Tuning a nanobody against ribose 5-phosphate isomerase B

The target is ribose 5-phosphate isomerase B, a sugar-phosphate enzyme, here from a marine sediment metagenome.

Target sequence: MDYPDFALKVAKKVSSGECERGIMIDGAGIGSSMVCNKVKGIRAALCYNLKTIINSREHNNANILTLGGPLHTPDELREMVKLWLETTFAGGRHWKRVNKIMAIERNQ

Starting nanobody: QVQLVESGGALVQPGGSLRLSCAASGFEHPLQLMRWYRQAPGKEREWVAGMNTFSGRTSYEDSVKGRFTISRDDARNTVYLQMNSLKPEDTAVYYCNVLGRRRYWGQGTQVTVSS

In silico complex, binder last:
């Protein structure tokens, strides 16, 4: 099983409502983000620093995090994952943007 | 104010059916996930069924597959759990859990399956 197959398994568990969120760590996180975003109901975010971690959650309500494992130290990865899991979607007017993202998927 | 109102729990004989309801109100935005959990006496709360409202897809814990069905009524903002072929092992308090901006829990409704 290579990264597209594993990313698809993660995305399906989130898409089905079994899991609230998913995390995928591989070489760069780019391909995994692409794969996850082809699955209905998914908003996968490739993050690369704490600011993108927060933005992916607070403003964009990402339900999958992808990371490039070799691009960070183990301590940095642990901190990014912890922060991502702890950061709550801000809601409010940000729902309009989230709904626009999901509307693209519905209109395909 | 956000409210989750659960109903439908009852005492039923093995092989029977029940339909649980969870009415969600006070949300200013779409619900993302609608899920059912249960907790039997002396056990930890366990996930039973879930629905992702954006995808429309559902999922079930292995022991209830084929017997339980999660569904929703968008007009009433209500999620259901249809439980068929009930077994004594299904005896538990059933909890509605929804994800709006964050997670919300209902108070639970008691389902008892015994002769």
């Amino acid at each position: 099983m290579d990264y597209p197959d594993f990313a698809l398994k993660v995305a399906k568990k989130v898409s089905s409502g079994e899991c609230e969120r998913g995390i995928m760590i591989d070489g760069a996180g780019i391909g995994s983000s692409m794969v996850c975003n082809k699955v209905k109901g998914i908003r996968a975010a490739l993050c690369y620093n704490l600011k993108t971690i927060i933005n992916s959650r607070e403003h964009n309500n990402a339900n999958i995090l992808t990371l490039g494992g070799p691009l960070h130290t183990p301590d940095e990865l642990r901190e990014m994952v912890k922060l991502w899991l702890e950061t709550t979607f801000a809601g409010g007017r940000h729902w309009k943007r989230v709904n626009k993202i999901m509307a693209i998927e519905r209109n395909q | 104010q956000v409210q989750l109102v659960e109903s439908g729990g009852a005492l039923v004989q093995p092989g029977g059916s029940l339909r649980l309801s969870c009415a969600a109100s006070g949300f200013e935005h779409p619900l993302q996930l609608m899920r059912w959990y249960r907790q039997a006496p002396g056990k930890e709360r366990e996930w039973v069924a879930g629905m992702n409202t954006f995808s429309g897809r559902t999922s079930y814990e292995d022991s209830v597959k084929g017997r339980f069905t999660i569904s929703r009524d968008d007009a009433r903002n209500t999620v259901y759990l249809q439980m068929n072929s009930l077994k004594p092992e299904d005896t538990a308090v059933y909890y509605c859990n929804v994800l709006g901006r964050r997670r919300y829990w209902g108070q639970g409704t008691q389902v008892t399956v015994s002769s």

The site includes the target's V14 to R21, a helix end running into an acidic loop, along with K40 to R43, N61, the T88 to G92 loop and the helix bearing W95 and M102. Numbering is sequential, not an antibody scheme, and every mutation is in the binder. All structures and binding effects here, however plausible, are computed rather than measured.

1. Is the nanobody a worse binder after F54Y, T58I and S59A in CDR2? Result: Yes, it is predicted to bind far worse. Originally, F54 rests against target M102, T58 grazes target S16, and S59 hydrogen-bonds to the backbone of target S16 and E18. The mutant has no reliable placement, and no single mutation can be blamed.

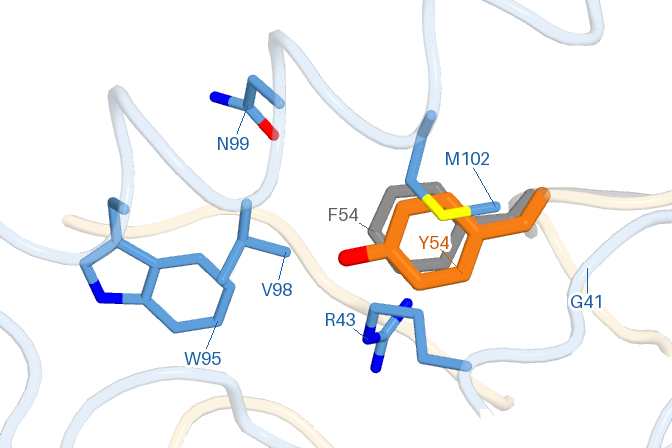
F54Y near target W95 and M102, with the old side chain gray, the new one orange and target residues blue. The close-ups each come from a single predicted structure, whose polar contacts are dashed; the text goes by what most predictions agree on, which may be fewer bonds.

2. Do R35Y, R57F and R101I impair binding? Result: Yes, predicted binding is badly impaired. These arginines, in CDR1, CDR2 and CDR3 respectively, hydrogen-bond to target E18, S15 and F89. Greasier replacements probably cannot keep those bonds, and the model finds no convincing fit.

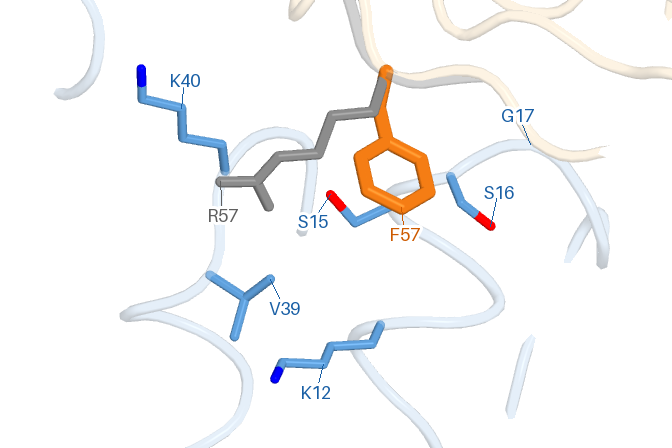
R57F, overlaid on the earlier pose, near target S15 and K40.

3. Would L33V in CDR1 and T53V in CDR2 make binding worse or better? Result: Better, in the model. Position 33 shifts its contact from target E20 to G17, while 53 makes no lasting contact either way. Binder R35 gains a salt bridge to target E20, perhaps because valine leaves room, though neither mutation is tested alone. This mutant becomes the current lead.

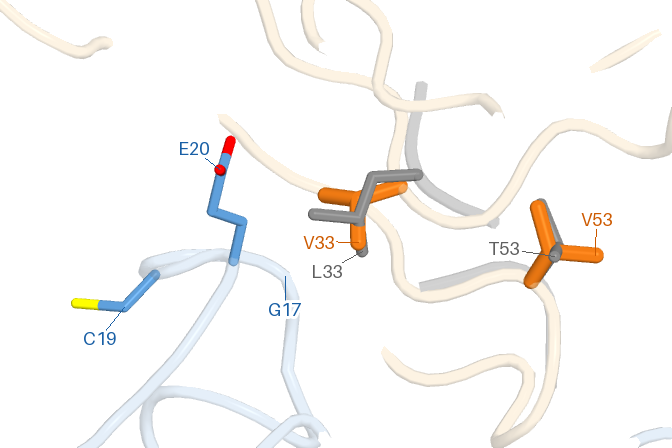
L33V and T53V, with target G17 and E20.

4. Should we expect S55D and S59D in CDR2 to boost binding? Result: No, expect a steep decline. S55 hydrogen-bonds to the backbone of target S15, and S59 to that of target S16 and E18. Aspartates may be repelled by backbone oxygens there, and no dependable pose emerges.

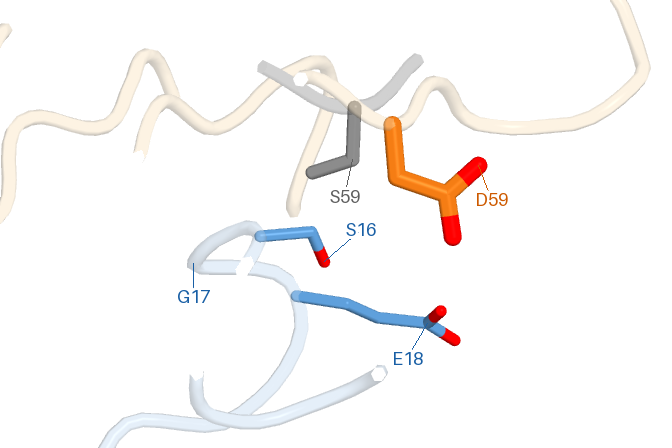
S59D beside target S16 and E18.

5. Does R57N in CDR2 favour or disfavour binding? Result: Neither, by prediction. Arginine lies against target K40, whereas asparagine hydrogen-bonds to target S15. The trade appears even, and the current lead stays.

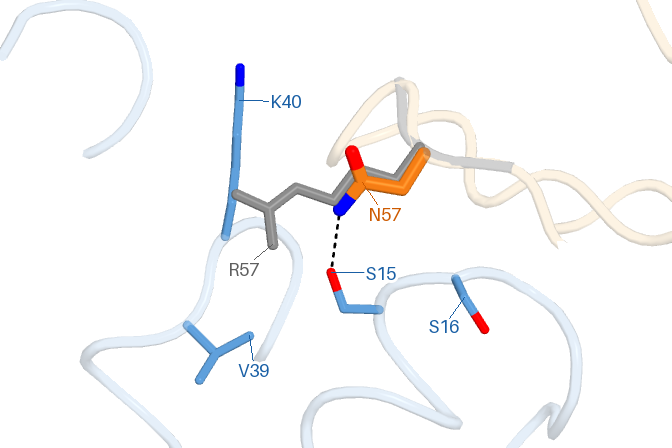
R57N near target S15 and K40.

6. Is the current lead a worse binder after R101S in CDR3? Result: No, it is predicted to bind about the same. Arginine touches target T88 and F89 and bonds to the latter's backbone. Serine hydrogen-bonds to target W95 instead, which may compensate. The mutation is not kept.

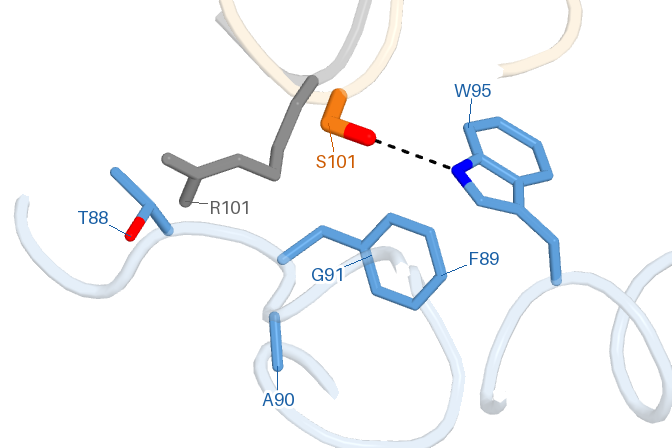
R101S with target T88, F89 and W95.

7. Do F54L and S59L in CDR2 impair binding? Result: Yes, severely, the model says. F54 loses the aromatic ring that meets target M102, and S59 trades its hydroxyl for bulk beside target S16. Either could explain why the mutant finds no settled position.

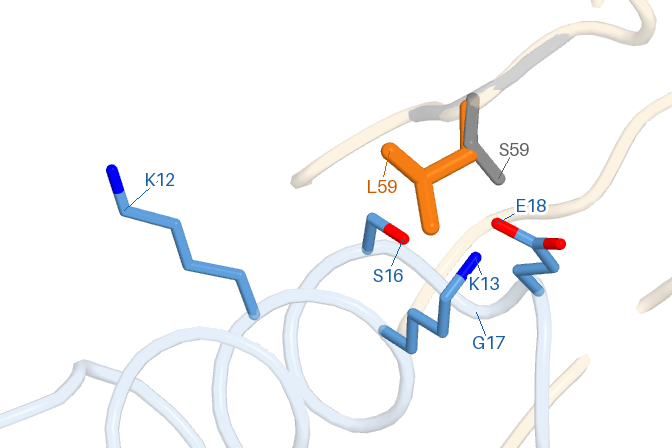
S59L, overlaid on the earlier pose, near target S16 and E18.

8. Would S55R and T58S in CDR2 weaken or strengthen binding? Result: They are predicted to weaken it greatly, leaving no trustworthy pose. T58 only brushes target S16, but S55 sits against target S15 and K40, where a long, positive arginine may fit poorly.

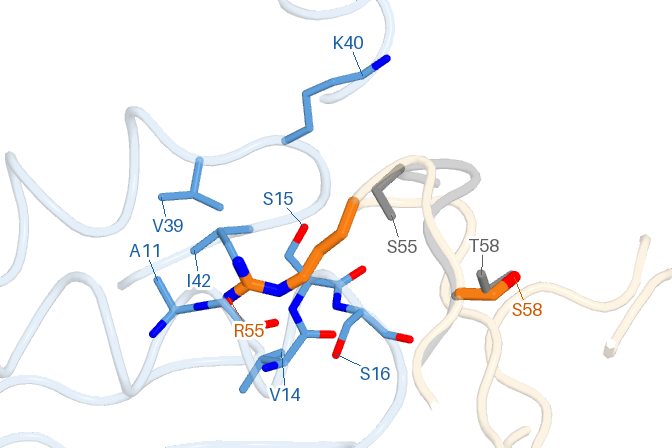
S55R and T58S, overlaid on the earlier pose, near target S15, S16 and K40.

9. Should we expect a boost from S55D alone? Result: No, expect a sharp drop. Target K40 might seem to invite an acid, yet the model cannot place this mutant. Serine's small size and its bond to the target S15 backbone probably matter more than charge pairing.

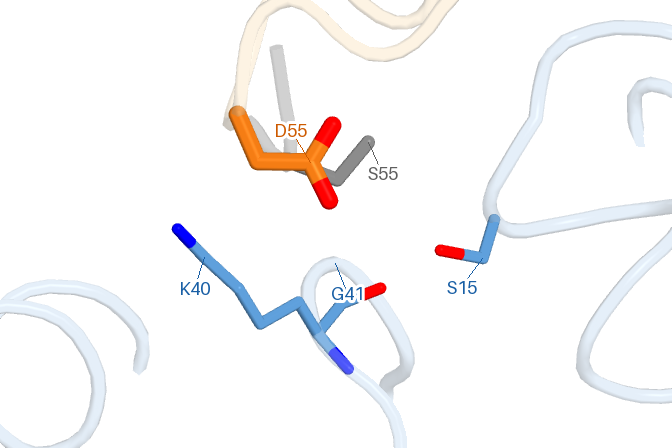
S55D, overlaid on the earlier pose, beside target S15 and K40.

10. Does H29E in CDR1 favour or disfavour binding? Result: It favours predicted binding. Like histidine, glutamate leans on and hydrogen-bonds to target W95. It also reaches target G91 and bonds to the target G92 backbone, plausibly because a carboxylate suits exposed NH groups. This mutant is now the current lead.

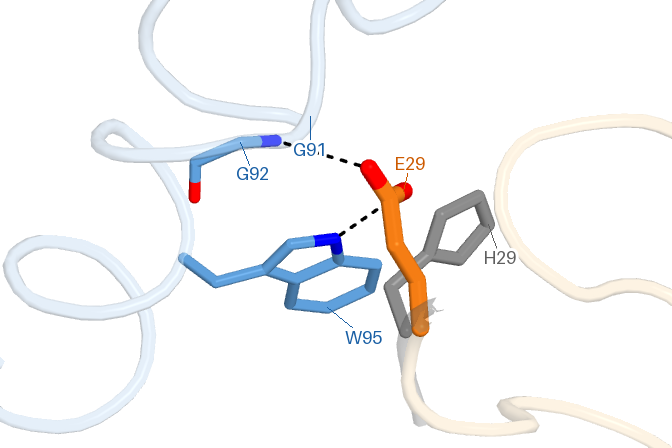
H29E with target G91, G92 and W95.

11. Is the nanobody a worse binder after R101K and R103H in CDR3? Result: Yes, much worse in the model. Position 101 moves its backbone bond from target F89 to A90, and 103 swaps a salt bridge with target E20 for a hydrogen bond. Binder R35 loses its own bridge to target E20, and binder Q32 its bond to target R43. Weaker charge pairing is a likely cause, though the mutations are not separated.

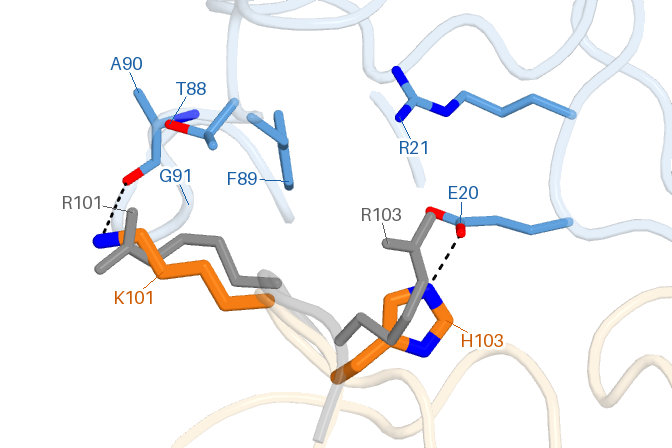
R101K and R103H with target E20, F89 and A90.

12. Does G50H in CDR2 impair binding? Result: Yes, the predicted loss is large. Glycine just skims target S16 and G17, probably leaving no space for a ring, and the mutant has no credible docking.

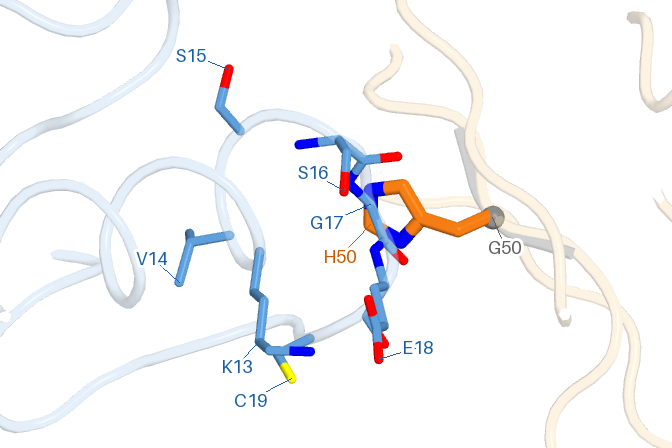
G50H, overlaid on the earlier pose, near target S16 and G17.

13. Would E28T, R57N and R102L, one in each CDR, make binding worse or better? Result: Better, as computed. Position 28 stays out of steady contact. N57 keeps a hydrogen bond to target S15 but leaves target K40, and L102 nestles against target T88, which arginine hardly reached. R57N was neutral earlier, hinting that the others contribute, but neither is isolated. All three enter the current lead.

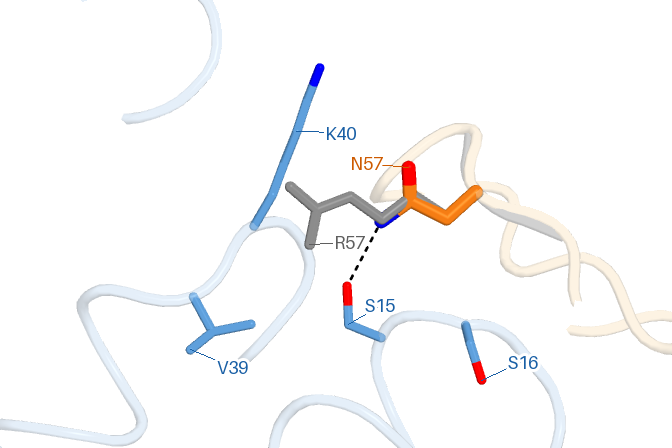
R57N with target S15, S16 and K40.

14. Should we expect P30A and R35Y in CDR1 to boost binding? Result: No, expect a major decline. P30 rests on target W95, while R35 bonds to the target E18 backbone and pairs with target E20. With both the rigid ring and the charge gone, no reliable complex is modelled.

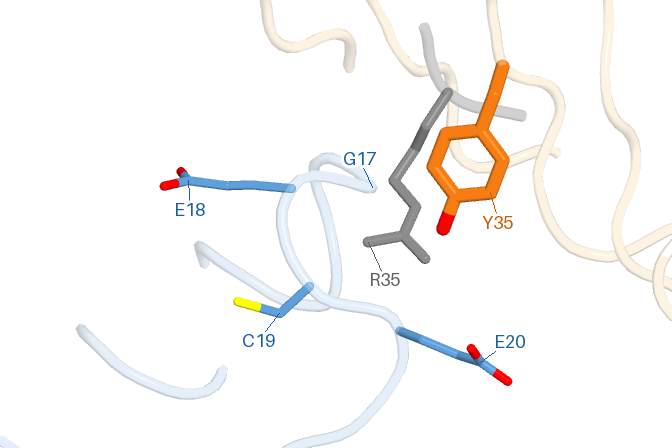
R35Y near target E18 and E20.

15. Does R35L alone favour or disfavour binding? Result: It strongly disfavours predicted binding, and the pose becomes uncertain. Leucine can neither bond to target E18 nor pair with target E20, suggesting that this acidic loop needs arginine's charged tip.

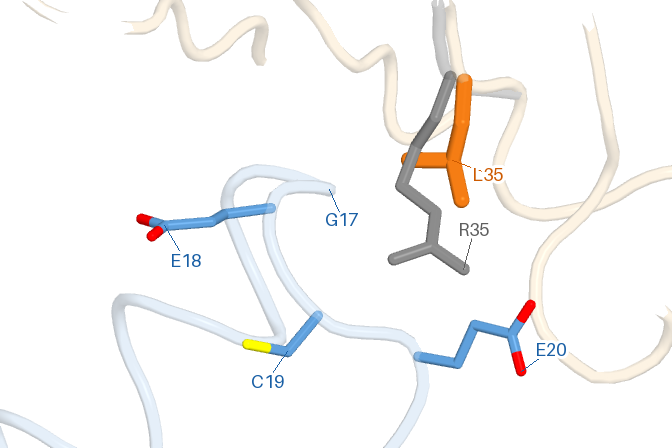
R35L, overlaid on the earlier pose, near target E18 and E20.

16. Is the current lead a worse binder after S59M in CDR2? Result: Yes, it is predicted to bind far worse, with no clear placement. Serine is closely hydrogen-bonded to target S16 and E18. Every replacement tried lacks its hydroxyl, and methionine may also crowd the loop.

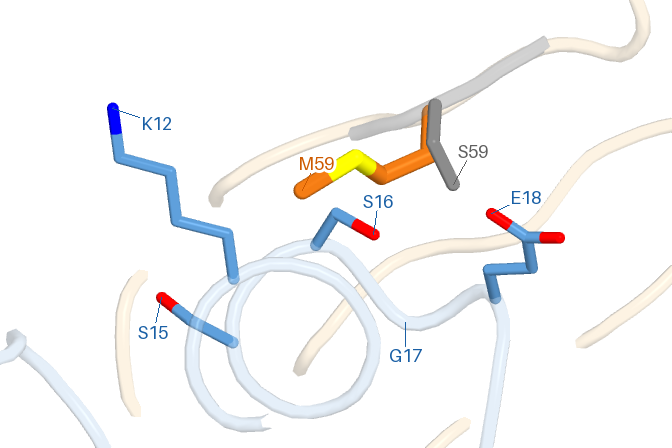
S59M, overlaid on the earlier pose, beside target S16 and E18.

17. Do P30G and R35I in CDR1, with F54K in CDR2, impair binding? Result: Yes, heavily, by prediction. They remove the proline against target W95, the charge paired with target E20, and the ring against target R43 and M102. No firm pose remains, and the blame cannot be divided.

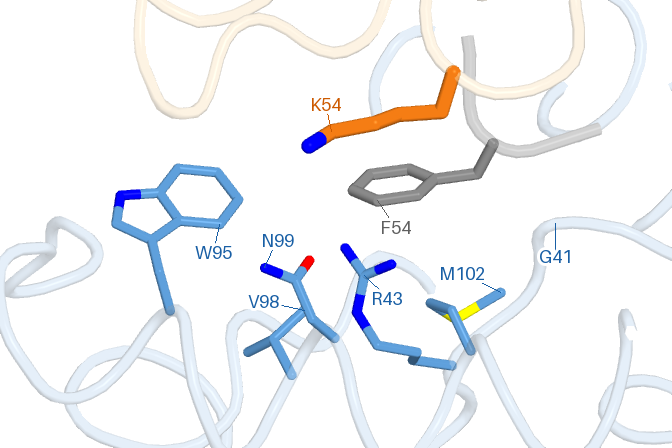
F54K, overlaid on the earlier pose, near target R43 and M102.

18. Would R35I by itself make binding worse or better? Result: Far worse, in the model, which cannot dock it convincingly. Like leucine, isoleucine cannot replace the bonds to target E18 and E20. This loss alone could account for the previous mutant.

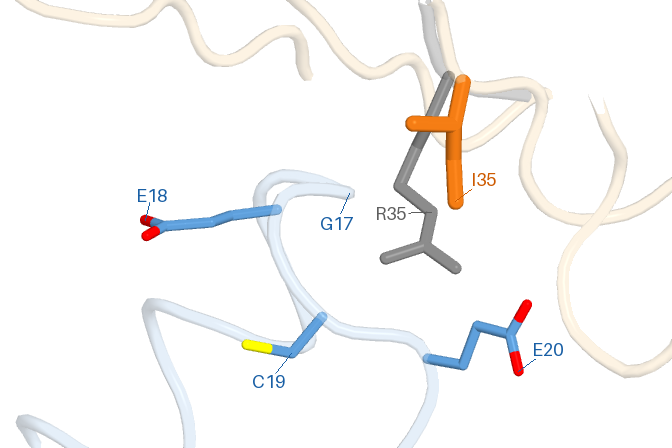
R35I, overlaid on the earlier pose, near target E18 and E20.

The best design overall is mutant 13, carrying E28T, H29E, L33V, T53V, R57N and R102L. It is predicted to bind far better than the starting nanobody, with a confidently modelled interface.

Final sequence: QVQLVESGGALVQPGGSLRLSCAASGFTEPLQVMRWYRQAPGKEREWVAGMNVFSGNTSYEDSVKGRFTISRDDARNTVYLQMNSLKPEDTAVYYCNVLGRLRYWGQGTQVTVSS

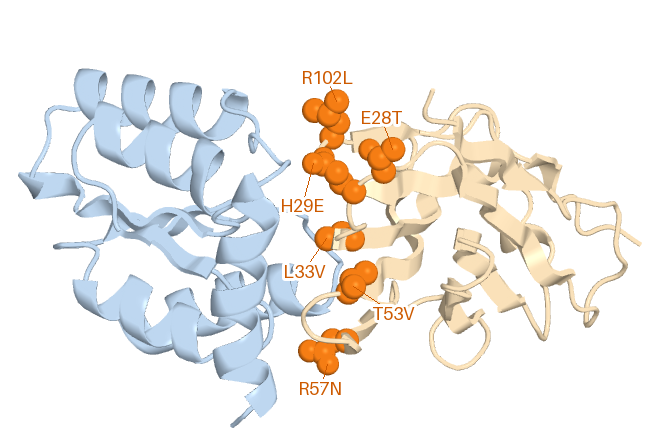
The final complex, with the target pale blue, the binder pale orange and side chains that differ from the start as orange spheres.

What does this target want? The predictions favour a binder that grips its S15 to E20 stretch, with arginine at binder position 35 for target E18 and E20, small serines at 55 and 59 for the target backbone, and glycine at 50. Near target G92 and W95, they favour glutamate at binder position 29.

Binder R103, paired with target E20, and the rings of binder P30 and F54, against target W95 and M102, look worth keeping, though they change only in combinations. The same caution applies to the gains with binder V33 and L102. Binder position 57 tolerates asparagine, and 101 tolerates serine. The predictions argue against hydrophobic side chains at 35, bulk at 50 or 59, and aspartate at 55.